Engineer: The target is a VapC family toxin of a type II toxin-antitoxin system from Candidatus Sysuiplasma superficiale, possibly a single domain of it: MVVLDTNVAINVLHGDSGVIDAINTYSEGSKLSITVVNQYELLRELITEGEQGRERLREFLSALIIHTLGEKEINCSAEIYQKLKERGKHVNEPDIIIAGIAMSNSERLLTSDRDFRPIKSSSPVWDRQIILP

The starting antibody Fv, numbered sequentially along each chain, is: VH: DVQLQESGPSLVKPSQTLSLTCSVTGDSISNGLWSWIRKFPGNRLEYMGYVYKYIPPSYNPSLKSRISITRDTSKNQYYLDLNSVTTEDTATYYCANLNKDYWGQGTLVTVSA VL: DIVLTQSPATLSVTPGNSVSLSCRASQSVSTRLHWYQQKSHESPRLLIKAASTRASGIPSRFSGSGSGTDFTLSINSVETEDFGMYFCQQGLQAPHTFGGGTKLEIK

How does it sit?

Analyst: All structures and binding outcomes here are computed predictions, not measurements. Light CDR-L3 hydrogen-bonds along the target's His14 to Ser17, largely through backbone. Light Arg32 and Lys49 form salt bridges with target Asp16 and Asp21. In heavy CDR-H2, Tyr52 rests against target Ile20, while Tyr54 and Ile55 cover a hydrophobic patch around Phe60.

Engineer: What happens with heavy Y50H and Y54W plus light G91V?

Analyst: This mutant is expected to reduce affinity sharply. Originally, heavy Tyr50 grazes target Gly15, heavy Tyr54 lies against Leu32, Phe60, Ala63 and Leu64, and light Gly91 hydrogen-bonds to Ser17. The larger tryptophan or valine may crowd the interface, but the mutant has no reliable placement to inspect. The starting design remains the incumbent.

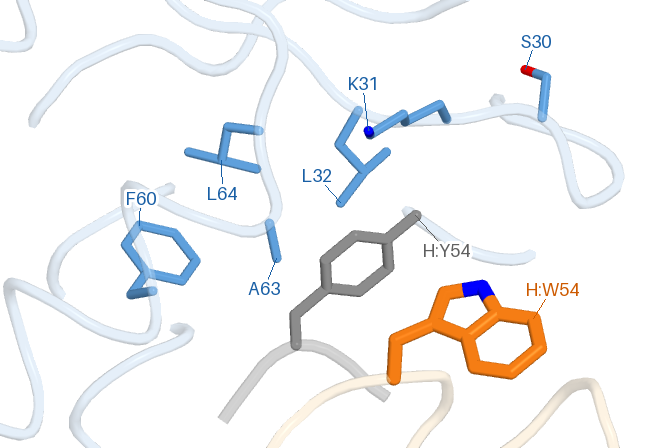
Heavy Y54W is overlaid on the earlier pose near target Leu32 and Phe60, with the old side chain gray, the new one orange and target residues blue. Throughout, dashed lines are the polar contacts of just the one model drawn; some don't hold up in repeat predictions, and the text doesn't count them.

Engineer: And heavy G32D, Y50K and N99L?

Analyst: A large drop in affinity is expected, so the incumbent stays. Heavy Gly32 and Tyr50 only brush the target, whereas Asn99 in CDR-H3 hydrogen-bonds to the target's Ser17 backbone. A leucine side chain cannot make that bond, though with no credible complex the cause stays open.

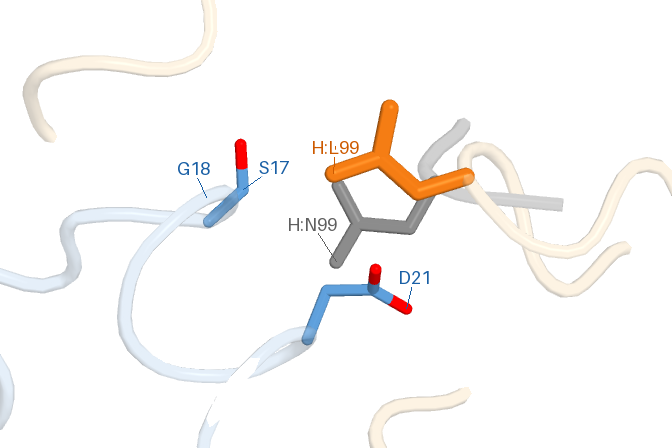
Heavy N99L is shown with target Ser17, Gly18 and Asp21.

Engineer: What about heavy N31H with light R32H and G91N?

Analyst: These are expected to reduce affinity greatly and are dropped. Heavy Asn31 is peripheral, but light Arg32 pairs with target Asp16, and light Gly91 sits against Ser17. Histidine, shorter and mostly neutral, is a poor substitute in a salt bridge. That may contribute, although the mutant's placement is too uncertain to tell.

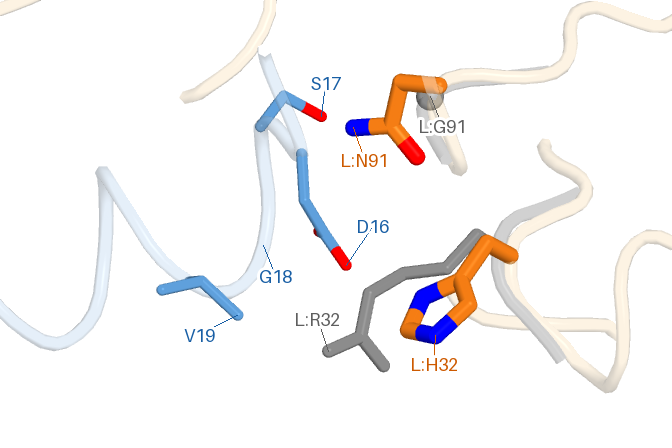
Light G91N and R32H are overlaid on the earlier pose near target Asp16, Ser17 and Gly18.

Engineer: How do heavy G32I, light R32K and light L92I fare?

Analyst: Expected affinity falls steeply, leaving the incumbent in place. Lysine keeps the charge that light Arg32 offers target Asp16, but lacks its broad hydrogen-bonding tip. Branched isoleucines could constrain the loops at heavy Gly32 and at light Leu92, whose backbone bonds to Asp16. No dependable structure emerges to test either idea.

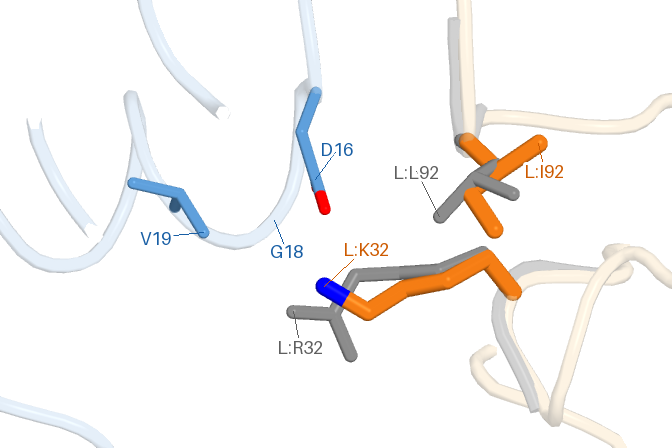
Light R32K and L92I are overlaid on the earlier pose beside target Asp16, Gly18 and Val19.

Engineer: What do light K49N and L92K do?

Analyst: Together they are expected to enhance affinity, and this mutant becomes the incumbent. Light 92 exchanges its backbone hydrogen bond for a salt bridge with target Asp16. At light 49, in the framework, asparagine gives up the bridge to Asp21. A second positive charge beside Asp16 plausibly outweighs that loss, though neither edit is seen alone.

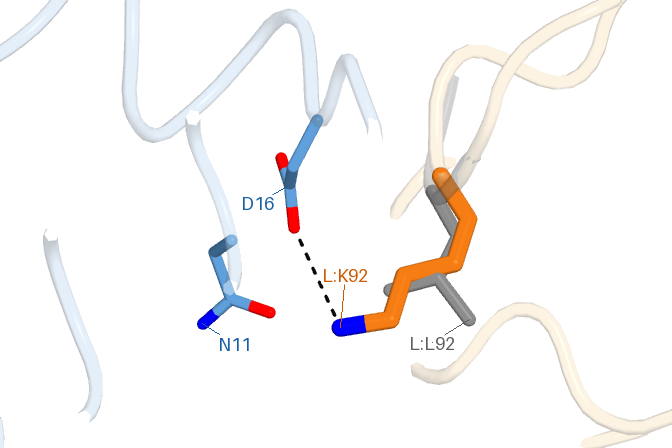
Light L92K is shown with target Asn11 and Asp16.

Engineer: What follows from heavy N31F and G32T with light K92Q?

Analyst: The combination is expected to reduce affinity and is not kept. Heavy Phe31 and Thr32 reach target Lys31 and Gly29, but neutral light Gln92 trades the Asp16 salt bridge for a backbone bond to Gly18. The antibody also repositions, and heavy Asn99 loses its bond to Ser17. The new contacts apparently fail to compensate.

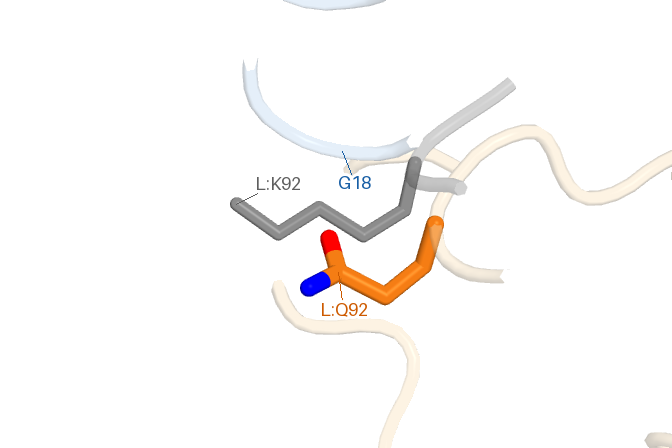
Light K92Q is shown near target Gly18, with the old binder overlaid on the new pose.

Engineer: And heavy P57Y with light A94Q and H96T?

Analyst: Much weaker affinity is expected, so nothing carries forward. In the incumbent, heavy Pro57 makes no lasting contact, while light Ala94 and His96 bond to the backbone of target His14 and Gly15. Threonine may be too short to replace histidine there, but the mutant cannot be placed reliably.

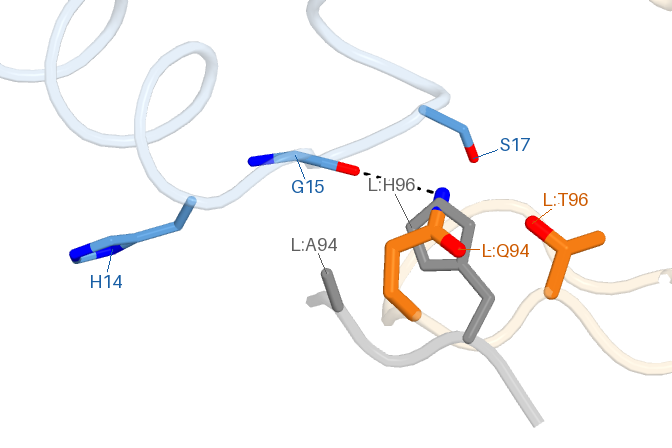
Light A94Q and H96T are shown with target His14, Gly15 and Ser17.

Engineer: What about heavy N31S and Y54V with light N49K?

Analyst: This set is expected to enhance affinity, giving a new incumbent. Light Lys49 restores the bridge to target Asp21. Heavy Ser31 bonds to the Glu28 backbone, which asparagine does not. Heavy Val54 surrenders most of tyrosine's hydrophobic contact but gains a backbone bond to Ser30, while neighboring Tyr52 and Lys53 bond to target Asn24 and Gly29. The smaller side chain may let CDR-H2 settle against this target loop, though the edits share the credit.

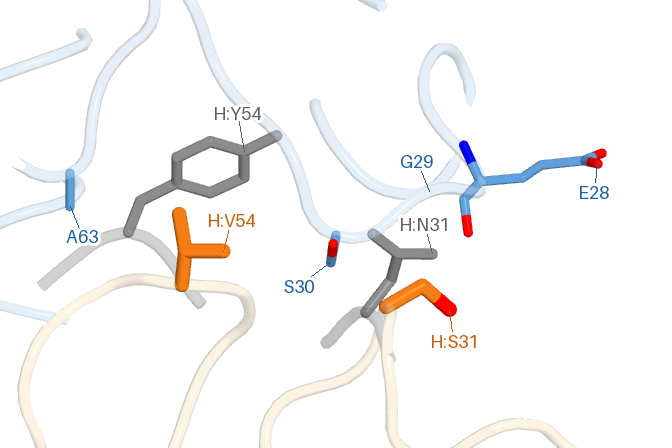
Heavy Y54V and N31S are shown near target Glu28, Gly29 and Ser30, with the old binder overlaid on the new pose.

Engineer: How do heavy L33Y and I55M with light H96F compare?

Analyst: They are expected to reduce affinity severely and are discarded. In the incumbent, heavy Leu33 skims target Ile20, heavy Ile55 meets Leu32 and Phe60, and light His96 bonds to Gly15. Phenylalanine cannot supply that hydrogen bond, but without a trustworthy structure, the heavy edits remain suspects too.

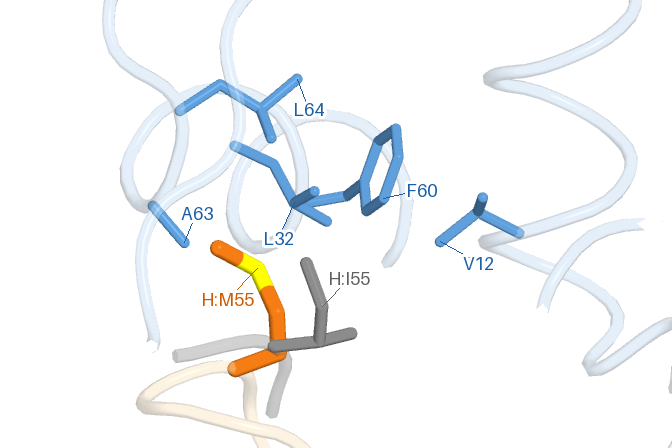
Heavy I55M is overlaid on the earlier pose near target Val12, Leu32 and Phe60.

Engineer: What comes of heavy G32R and I55L with light Q93K?

Analyst: An affinity gain is expected, and the mutant takes over as incumbent. Where glycine makes no sustained contact, heavy Arg32 lies along target Asn24 and forms a salt bridge with Glu28. Heavy Leu55 keeps isoleucine's contacts with Leu32 and Phe60, and light 93 still only grazes His14. The new charge pair is the likeliest explanation, although it is not isolated.

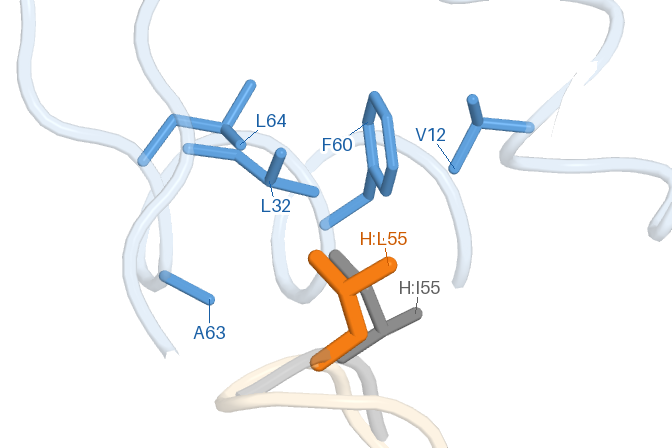
Heavy I55L is shown with target Val12, Leu32 and Phe60.

Engineer: And heavy V54F with light G91D?

Analyst: Affinity is expected to fall, so the incumbent holds. Heavy Phe54 touches target Leu32 but loses valine's backbone bond to Ser30, and the heavy Tyr52 and Lys53 bonds to Asn24 and Gly29 disappear. Light Asp91 retains only part of glycine's hydrogen bonding to Ser17, and puts negative charge near target Asp16. Either edit could be costly.

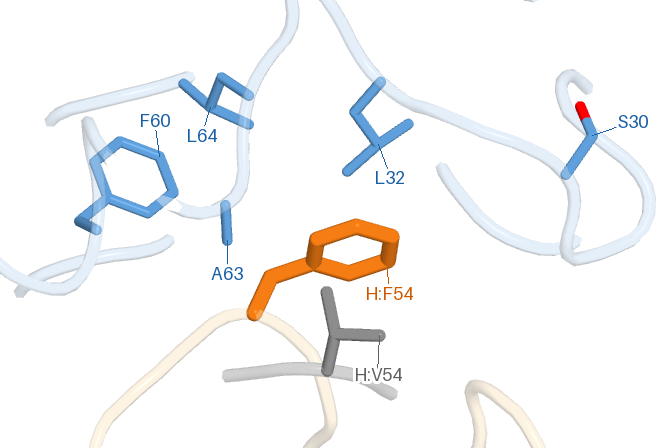
Heavy V54F is shown near target Ser30, Leu32 and Phe60, with the old binder overlaid on the new pose.

Engineer: What about light K93V and A94K?

Analyst: The pair is expected to reduce affinity and is set aside. Light 93 brushes target His14 either way. Light Lys94 keeps alanine's backbone bond to His14, adds contact with that residue and bonds to the Leu13 backbone. These contacts do not explain the decline.

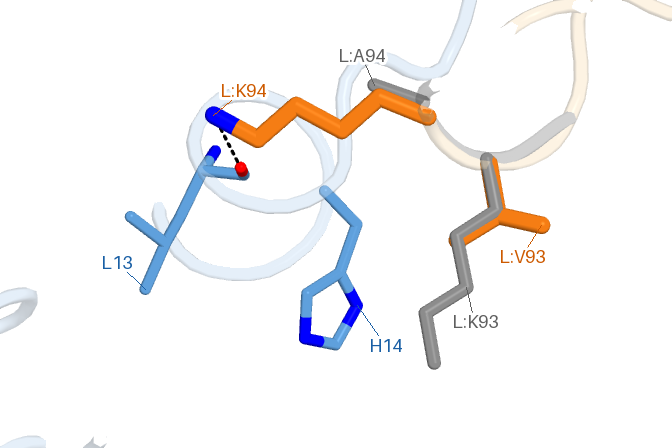
Light A94K and K93V are shown with target Leu13 and His14.

Engineer: How does light G91Y, K93L and A94N turn out?

Analyst: Lower affinity is expected, and the incumbent stands. Contacts at light 93 and 94 are unchanged. Light Tyr91 presses against target Ser17 and Gly18 but keeps only part of glycine's hydrogen bonding. Light Lys49 also loses Asp21, and heavy Leu55 loses Leu32, suggesting that added bulk disturbs the wider fit.

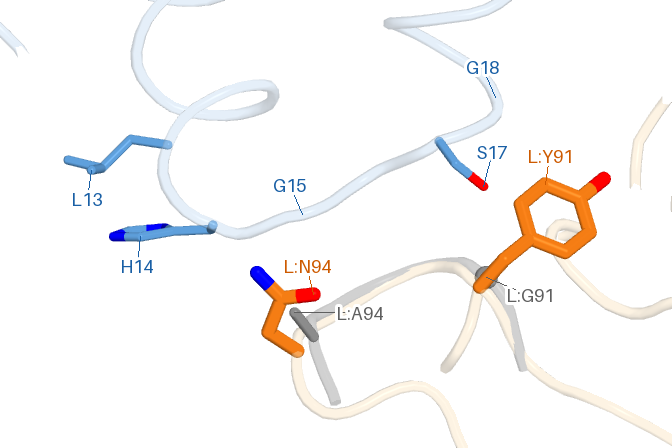
Light G91Y and A94N are shown with target His14, Ser17 and Gly18.

Engineer: And heavy V54Y with light G91S and K92S?

Analyst: This mutant is expected to reduce affinity drastically and is not adopted. Heavy Tyr54 regains the hydrophobic patch and bonds to the target's Leu32 backbone, but the antibody moves and its bonds to Asn24, Gly29 and Ser30 vanish. Both light serines disengage, forfeiting Ser17 and Asp16. Coverage of the patch apparently cannot offset those losses.

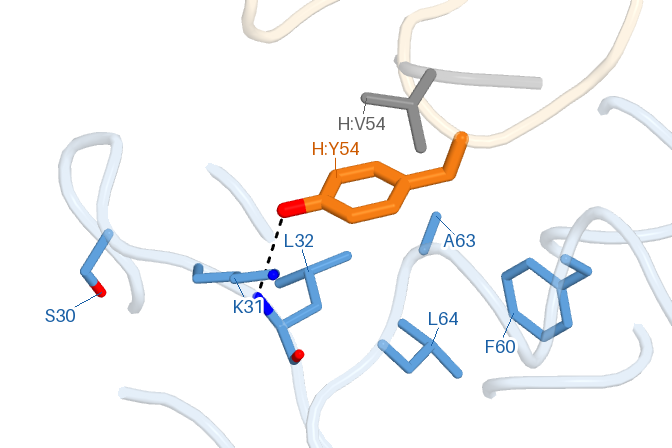
Heavy V54Y is shown near target Leu32, Phe60, Ala63 and Leu64, with the old binder overlaid on the new pose.

Engineer: Which design is best overall?

Analyst: The incumbent, carrying heavy N31S, G32R, Y54V and I55L with light L92K and Q93K. Its interface is confidently modelled, and it is expected to enhance affinity greatly over the start: VH: DVQLQESGPSLVKPSQTLSLTCSVTGDSISSRLWSWIRKFPGNRLEYMGYVYKVLPPSYNPSLKSRISITRDTSKNQYYLDLNSVTTEDTATYYCANLNKDYWGQGTLVTVSA VL: DIVLTQSPATLSVTPGNSVSLSCRASQSVSTRLHWYQQKSHESPRLLIKAASTRASGIPSRFSGSGSGTDFTLSINSVETEDFGMYFCQQGKKAPHTFGGGTKLEIK

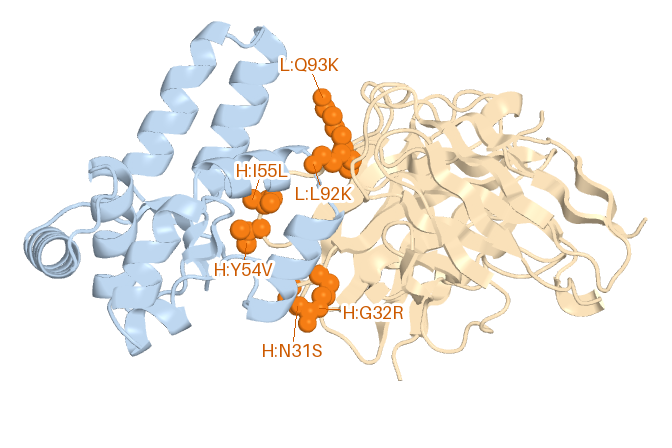
The final complex has the target in pale blue, the binder in pale orange and side chains differing from the start as orange spheres.

Engineer: What does this target want from a binder?

Analyst: The predictions favor positive side chains facing its acidic residues: light Arg32 and Lys92 at Asp16, light Lys49 at Asp21, and heavy Arg32 at Glu28. They also favor hydrogen bonds along target His14 to Ser17 from light Gly91, Ala94 and His96, and along Glu28 to Ser30 from heavy Ser31, Lys53 and a compact Val54. Heavy Tyr52 suits Ile20 and Asn24, polar heavy Asn99 suits Asp21, and aliphatic heavy Leu55 suits Leu32 and Phe60.

They disfavor any side chain tried at light 91, replacing light Arg32 or His96, neutralizing light Lys92, and aromatic bulk at heavy 54. Every edit comes in a combination, so these preferences remain inferences.